# Substitutions in a nanobody designed against monothiol glutaredoxin-S5

The starting design was a 125-residue nanobody modelled against monothiol glutaredoxin-S5 from Pentapetalae, with its binding loops spread across a target strand, the adjoining turn and nearby helices. All structures and binding outcomes described here were computed, not measured.

Target sequence: MENLQKMISEKSVVIFSKNSCCMSHTIKTLFLDFGVNPTIYELDEINIGREIEQALAQLGCSPTVPVVFIGGQLVGGANQVMSLHLNRSLVPMLKRAGALWL

Starting nanobody: QVQLVESGGGSVQAGGSLRLSCAASGSISSFNAMGWFRQAPGKEREGVAALVVLSGRTYYANSVKGRFTVSLDNAKNTVYLQMNSLKPEDTALYYCAATSRPAPDPLDPDEYSYWGQGTQVTVSA

Predicted structure:
């Protein structure tokens, strides 16, 4: 839990993903199209990957990646990000988090 | 269910300091964000400062940056607002608020579901 809290607090947009899962590509592409460069952790490639998965499960995110945090807030997976986008809340959230400037 | 109780308001001269407290009746770990809002007579309620509970990230209105600090004490189930270098325009009824959902704009009162009754802050010239 402490490692998760540190990782999500240090960057404006954090995505927990796995290279074995192709669903994360759509969300990564969406952020790049906005001009946002998310910080991506591939849980199947990092030493603490299992620890982070357990922490995410405690937040109710298990078992699936991707899991997205914006401004240190848990957004959820692809469906939750797309819901924010369709409700016109995603871009304002990115601006508030410091991921976008205008 | 969940109750938020503000305290620490009062009267102070310009340049002074106050510390507001917001005690929650339940565990604040169940919230996503907590924030401080204010409403002056004849004005709309506005966001002052907010804190994301899980990450500790903070958000401040431009008018209070550098003067106000929001903080959290998990052991006491309490959120604080330290207000320094107070100005007459800071005079308002100050509210504590919380939400369990994502808050795309943490300083927007419409993002928040739980509200305290407010504590008055008056800053005289």
């Amino acid at each position: 839990m402490e490692n998760l809290q540190k990782m999500i607090s240090e960057k404006s947009v954090v995505i927990f993903s796995k290279n074995s899962c192709c669903m994360s590509h759509t969300i990564k592409t969406l952020f790049l199209d906005f001009g946002v460069n998310p910080t991506i952790y591939e849980l199947d490639e990092i030493n603490i990957g299992r620890e982070i998965e357990q922490a995410l499960a405690q937040l109710g995110c298990s078992p699936t990646v991707p899991v997205v945090f914006i401004g240190g807030q848990l957004v959820g997976g692809a469906n939750q990000v797309m819901s924010l986008h369709l409700n016109r809340s995603l871009v304002p959230m990115l601006k508030r988090a410091g991921a976008l400037w205008l | 269910q969940v109750q938020l109780v503000e305290s620490g308001g009062g009267s102070v001269q310009a340049g002074g300091s106050l510390r507001l407290s917001c005690a929650a009746s339940g565990s604040i770990s169940s919230f996503n964000a907590m924030g401080w809002f204010r409403q002056a007579p004849g004005k709309e309620r506005e966001g002052v400062a907010a804190l994301v509970v899980l990450s500790g990230r903070t958000y401040y209105a431009n008018s209070v940056k550098g003067r106000f600090t929001v903080s959290l004490d998990n052991a006491k189930n309490t959120v604080y607002l330290q207000m320094n270098s107070l100005k007459p325009e800071d005079t308002a009824l100050y509210y504590c608020a919380a939400t369990s959902r994502p808050a795309p704009d943490p300083l927007d009162p419409d993002e928040y579901s739980y509200w305290g009754q407010g504590t008055q802050v008056t800053v005289s010239a």

Numbering is sequential along each chain, and residues belong to the nanobody unless attributed to the target. In CDR1, Asn32 hydrogen-bonded to target Gln73. CDR2 placed Leu54 against target Ile8 and Leu59, while Val52, Ser55, Arg57 and Tyr59 lined target Gly71 to Gln73. In CDR3, the Ala103 backbone bonded to target Gln73, Pro104 rested on target Ser89 and Met93, and Asp105 formed a salt bridge with target Arg96. This design was the first baseline.

## 1. Asn32Gln/Arg57Asn

Asn32 bonded to target Gln73, while Arg57 lay against target Gly71 and bonded to the target's Ala97 backbone. Predicted binding was stronger, and the variant became the baseline. Gln32 met target Leu74 and hydrogen-bonded to its backbone, perhaps through its longer reach. Asn57 bonded to the target's Gly71 backbone, although Ser55 and Tyr59 lost their bonds to that turn. Neither substitution could be credited alone.

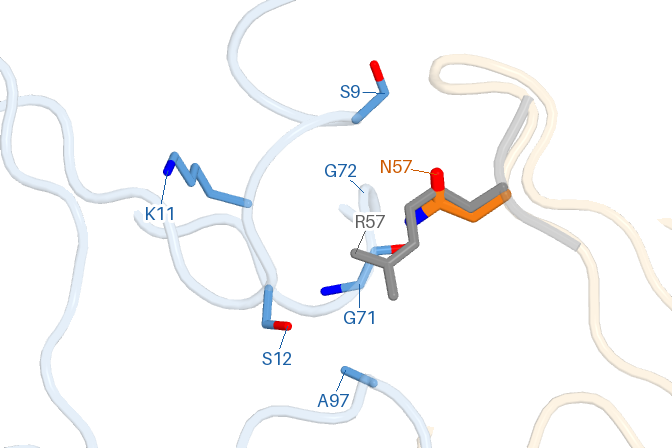
Arg57Asn near target Gly71, Gly72 and Ala97, with the old side chain gray, the new one orange and target residues blue. Here and below, any dashes link polar atoms that lie close in one sampled model; the description keeps to bonds found in a majority of the models.

## 2. Val52Ile/Ser55Arg

Val52 contacted target Gly72 and Gln73, and Ser55 sat against target Ile8, Ser9 and Gly72. Together, the substitutions reduced predicted binding. Ile52 kept the same partners and Arg55 bonded to the target's Ser9 backbone, but Leu54 lost its hold on target Gln5. The added bulk may have displaced CDR2.

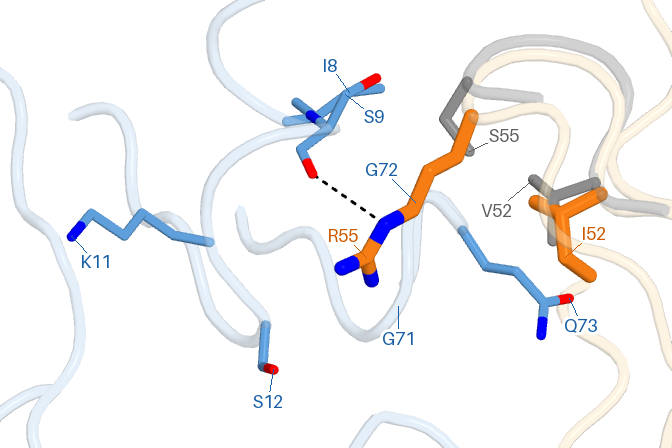
Val52Ile/Ser55Arg beside target Ile8, Ser9, Gly72 and Gln73.

## 3. Leu54Tyr/Asn57Gln/Leu107Phe

Leu54 nestled among target Gln5, Ile8 and Leu59, Asn57 bonded to target Gly71, and Leu107 grazed target Arg96. Predicted affinity was far lower, and no reliable binding arrangement emerged. Crowding was a possible cause, since every side chain grew.

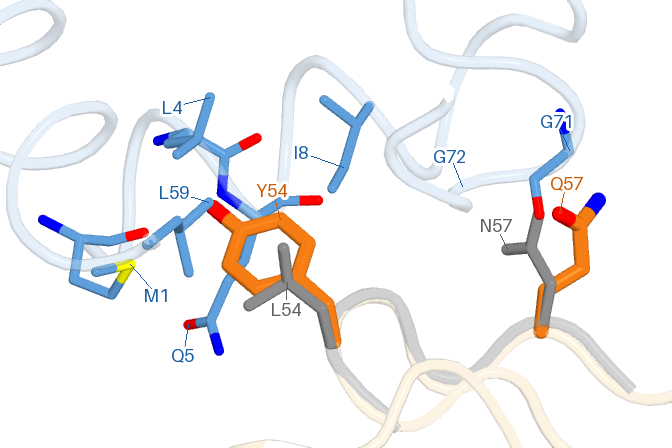
Leu54Tyr/Asn57Gln overlaid on the baseline pose, near target Ile8, Leu59 and Gly71.

## 4. Leu54Asn

Here only Leu54 changed, the residue facing target Ile8 and Leu59 and bonding through its backbone to target Gln5. The predicted effect was strongly negative, leaving the nanobody's placement uncertain. Asparagine is close to leucine in size but polar, which suggested that this patch needed a hydrophobic partner.

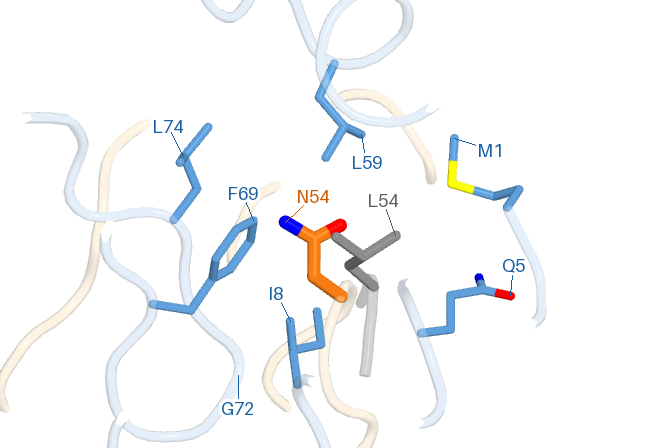
Leu54Asn overlaid on the baseline pose, among target Gln5, Ile8 and Leu59.

## 5. Val52His/Pro106Tyr/Leu107Met

Val52 lay on target Gly72 and Gln73, whereas Pro106 and Leu107 only brushed the surface around target Arg96. Predicted binding was much weaker, with no dependable model of the complex. The larger rings may have fitted poorly, but no contacts were available to show it.

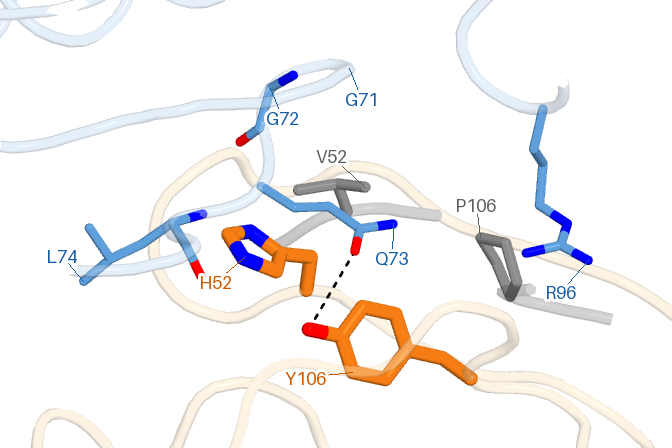
Val52His/Pro106Tyr with target Gly72, Gln73 and Arg96.

## 6. Ser55Ile

Isoleucine replaced the serine touching target Ile8, Ser9 and Gly72. Predicted binding was essentially unchanged, so the baseline was retained. Ile55 met the same residues, suggesting room for a branched aliphatic group. Elsewhere, Asn57 lost its bond to target Gly71, and the Pro104 backbone bonded to target Arg96.

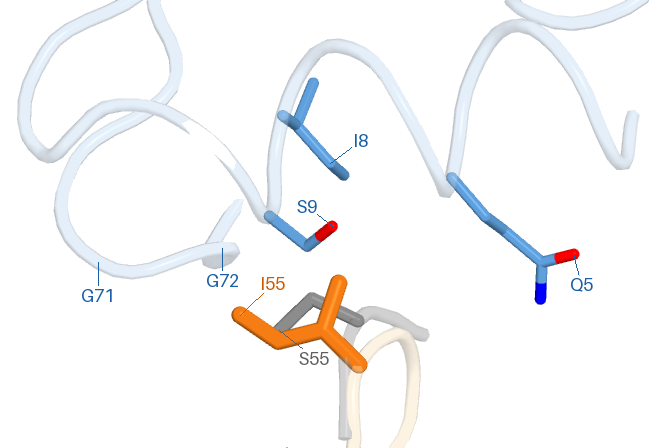
Ser55Ile beside target Ile8, Ser9 and Gly72.

## 7. Ser55Trp

The same serine, between the target's first helix and its Gly72, became tryptophan. This was predicted to weaken binding greatly, and the nanobody could not be placed with confidence. Given the tolerance for isoleucine, the indole was probably too large.

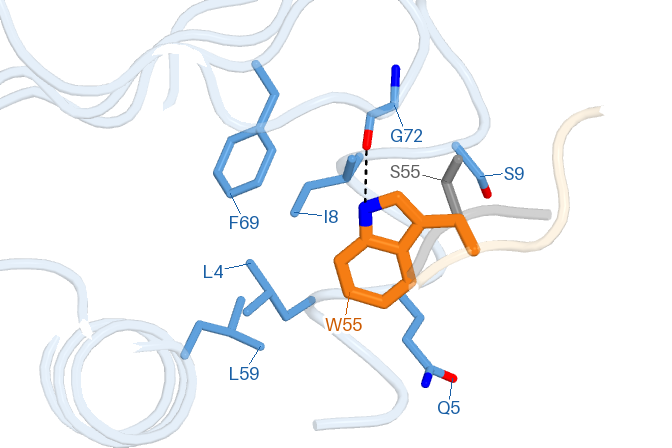
Ser55Trp with target Ile8, Ser9, Phe69 and Gly72.

## 8. Val52Thr/Leu54Ser/Pro104Ile

Val52 touched target Gly72 and Gln73, Leu54 covered the hydrophobic patch at target Ile8, and Pro104 met target Ser89 and Met93. The variant had far lower predicted affinity and no well-defined pose. A polar residue at position 54 may have sufficed, as in variant 4, although the other substitutions could have contributed.

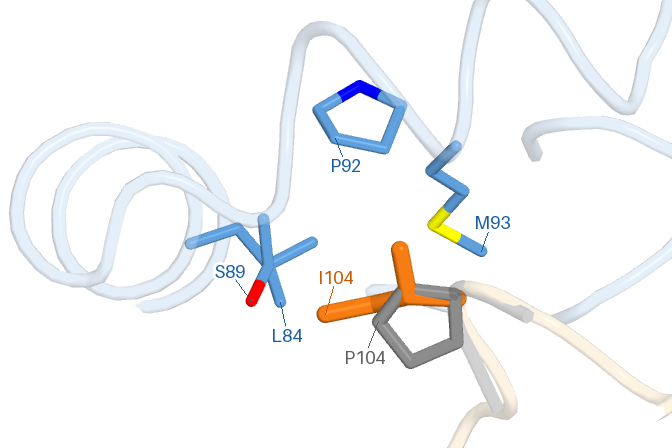
Pro104Ile overlaid on the baseline pose, near target Ser89 and Met93.

## 9. Ala33Val

Ala33, in CDR1, made no consistent contact with the target. With valine there, predicted binding improved, and the substitution was carried forward. Val33 reached target Gln73, and the Pro104 backbone gained a hydrogen bond to target Arg96. The added methyl groups probably filled space that alanine had left empty.

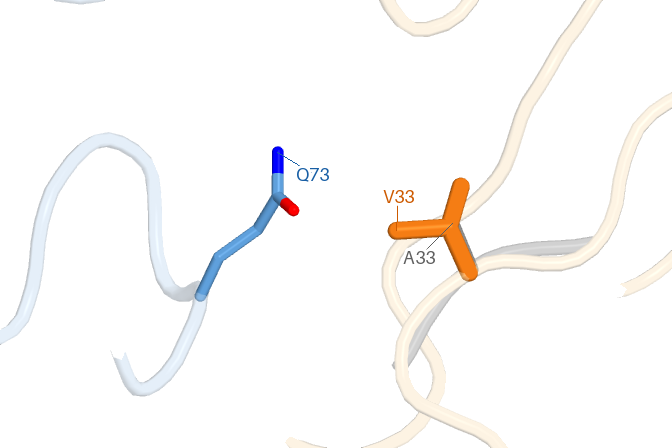
Ala33Val beside target Gln73.

## 10. Val52Leu/Ala103Thr/Pro104Asn

Val52 and the Ala103 backbone both engaged target Gln73, while Pro104 rested on target Ser89 and Met93. Predicted binding was sharply reduced, and the interface could not be modelled reliably. Losing proline's rigid, nonpolar ring or crowding target Gln73 could have been responsible.

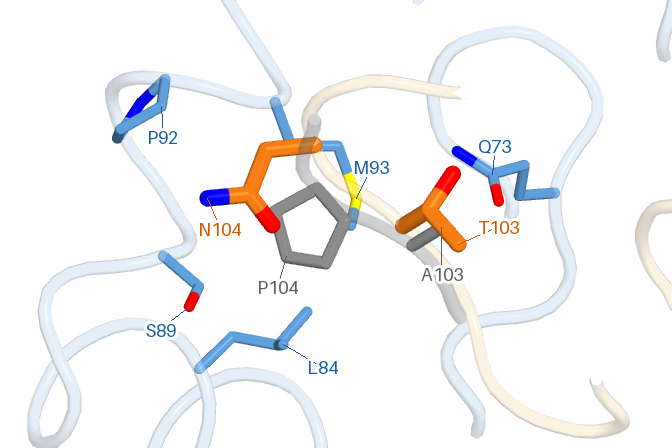
Ala103Thr/Pro104Asn with target Gln73, Ser89 and Met93.

## 11. Ser55Gly/Pro102Ser/Asp105Ser

Ser55 contacted target Ile8, Ser9 and Gly72, Pro102 skimmed the target strand, and Asp105 paired with target Arg96. The predicted effect was negative. Gly55 scarcely reached its neighbors, and Ser105 offered a hydrogen bond in place of the salt bridge. Looser packing and lost charge pairing were both plausible causes.

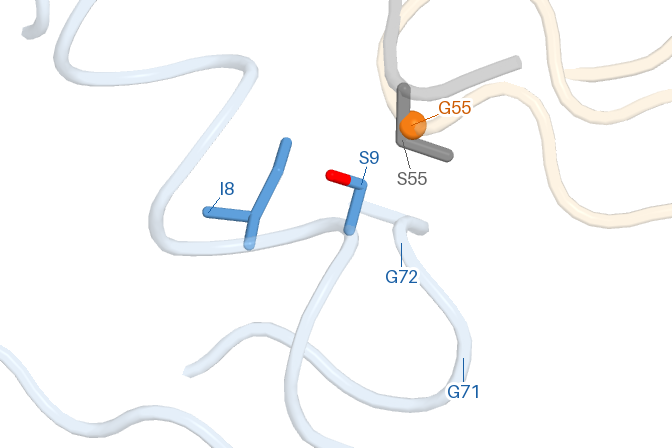
Ser55Gly near target Ile8, Ser9 and Gly72.

## 12. Ser55Ile/Asn57Arg/Asp105Glu

Ser55 adjoined target Ile8 and Ser9, Asn57 bonded to target Gly71, and Asp105 countered the charge of target Arg96. Predicted affinity was higher, making this variant the baseline. The restored Arg57 lay along target Gly71 and Ala97, bonding to the latter's backbone. Glu105 kept the salt bridge and also reached target Pro92, while Tyr59 bonded to the target's Arg96 backbone and Pro106 settled against that residue. Because Ser55Ile alone had been neutral earlier, the longer side chains at 57 and 105 were plausible contributors, though neither was isolated.

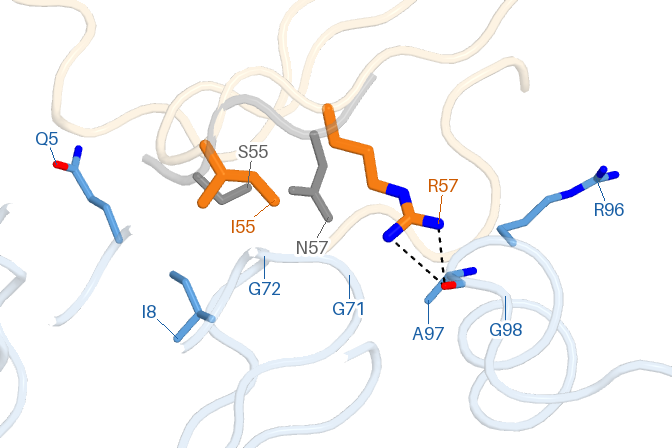
Ser55Ile/Asn57Arg with target Ile8, Gly71, Gly72 and Ala97.

## 13. Arg101Gly/Pro102Ser/Pro104Arg

Arg101 and Pro102 made only glancing contact around target Gln73, and Pro104 sat on target Ser89 and Met93. Predicted binding was far weaker. The contacts did not explain this, since Ser102 met target Gln73 and Arg104 added target Leu84 to proline's partners. Removing prolines and adding glycine may have made CDR3 too flexible.

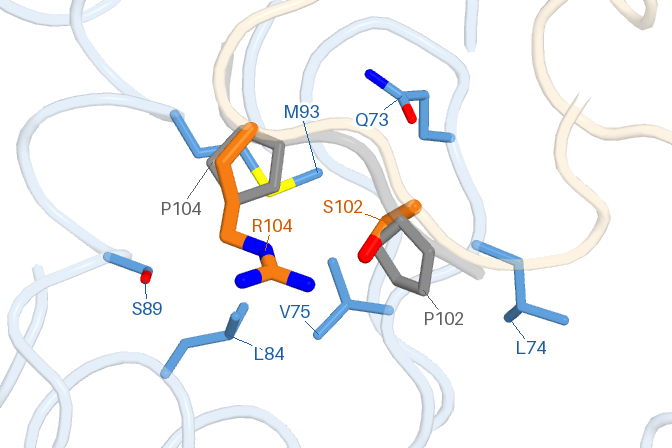
Pro102Ser/Pro104Arg near target Gln73, Leu84, Ser89 and Met93.

## 14. Val52Ser/Leu54Asp/Pro102Gln

Val52 covered target Gly72 and Gln73, Leu54 faced target Ile8 and Leu59, and Pro102 lightly touched the target strand. The combination was predicted to weaken binding severely and gave no trustworthy pose. A charge against the hydrophobic patch was a likely liability, consistent with Leu54Asn.

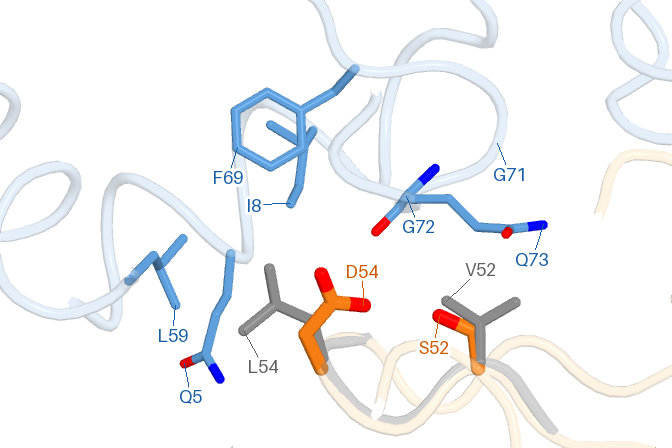
Val52Ser/Leu54Asp overlaid on the baseline pose, near target Ile8, Leu59 and Gln73.

## 15. Arg57Ile

Arg57 spanned target Gly71 and Ala97, hydrogen-bonding to the latter's backbone. Isoleucine greatly reduced predicted binding. It merely grazed target Gly71, and Tyr59 lost its bond to target Arg96. The position appeared to need a side chain able to reach and bond to the target backbone, as arginine and asparagine had.

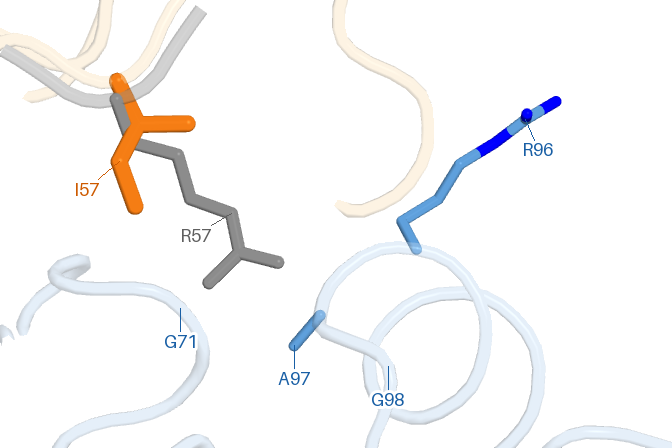
Arg57Ile with target Gly71, Arg96 and Ala97.

## 16. Tyr59Leu/Arg101Asn/Pro104Val

Tyr59 lay against and bonded to target Arg96, Arg101 brushed target Gln73, and Pro104 contacted target Ser89 and Met93. Predicted affinity was much lower, with the binding geometry unresolved. Loss of the tyrosine hydroxyl or of proline's backbone constraint may have contributed.

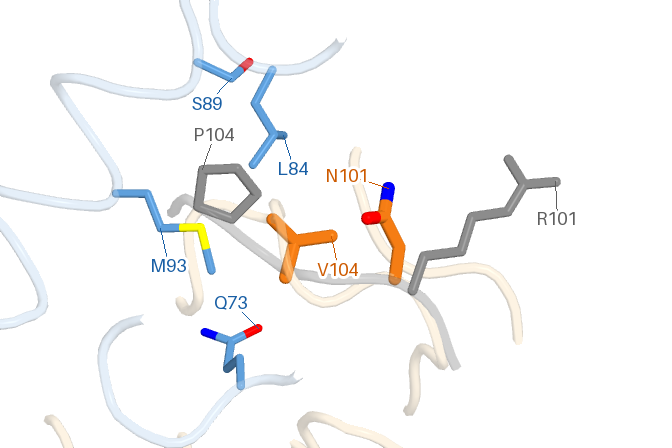
Arg101Asn/Pro104Val overlaid on the baseline pose, near target Gln73, Ser89 and Met93.

## 17. Arg101Asn/Pro102Ser/Glu105Gln

Arg101 and Pro102 sat loosely by target Gln73, and Glu105 formed the salt bridge with target Arg96. The predicted effect was large and negative, and no convincing complex was obtained. Neutralizing position 105 was a possible cause, but Pro102Ser accompanied that change both here and in variant 11.

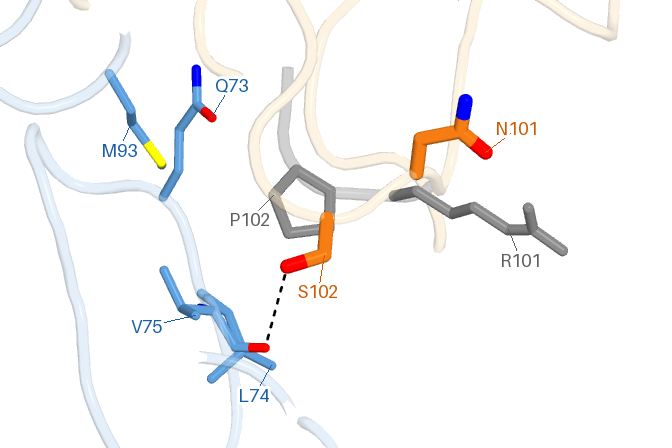
Arg101Asn/Pro102Ser with target Gln73, Leu74, Val75 and Met93.

## The resulting design and the target's preferences

Variant 12 was the best overall, with a confidently modelled interface and far stronger predicted binding than the start. Its net substitutions were Asn32Gln/Ala33Val/Ser55Ile/Asp105Glu, position 57 having returned to arginine.

Final nanobody: QVQLVESGGGSVQAGGSLRLSCAASGSISSFQVMGWFRQAPGKEREGVAALVVLIGRTYYANSVKGRFTVSLDNAKNTVYLQMNSLKPEDTALYYCAATSRPAPEPLDPDEYSYWGQGTQVTVSA

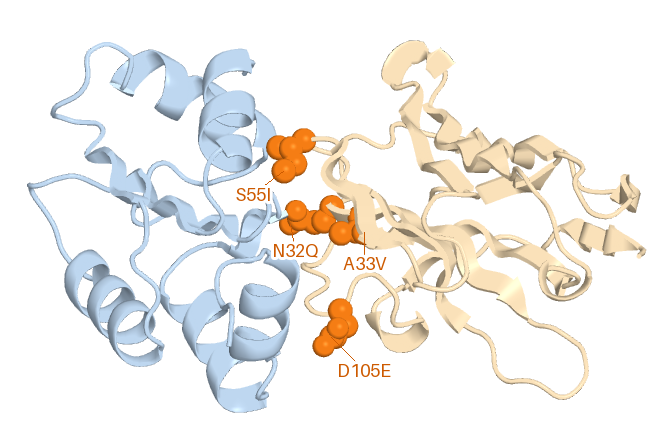
The final complex, with the target pale blue, the nanobody pale orange and side chains differing from the start as orange spheres.

The predictions most clearly favored leucine at 54 against target Ile8 and Leu59, a hydrogen-bond donor such as arginine at 57 for the target backbone, and valine at 33 against target Gln73. Position 55 accepted serine or isoleucine. Less directly, combined substitutions supported Gln32 beside target Leu74, Val52 at the target turn, Tyr59 and an acidic residue at 105 around target Arg96, and the CDR3 prolines, notably Pro104 on target Ser89 and Met93.

The predictions argued against a polar residue at 54, a bulky aromatic at 55 and a short nonpolar side chain at 57. More tentatively, they disfavored replacing Val52, removing the CDR3 prolines or neutralizing position 105.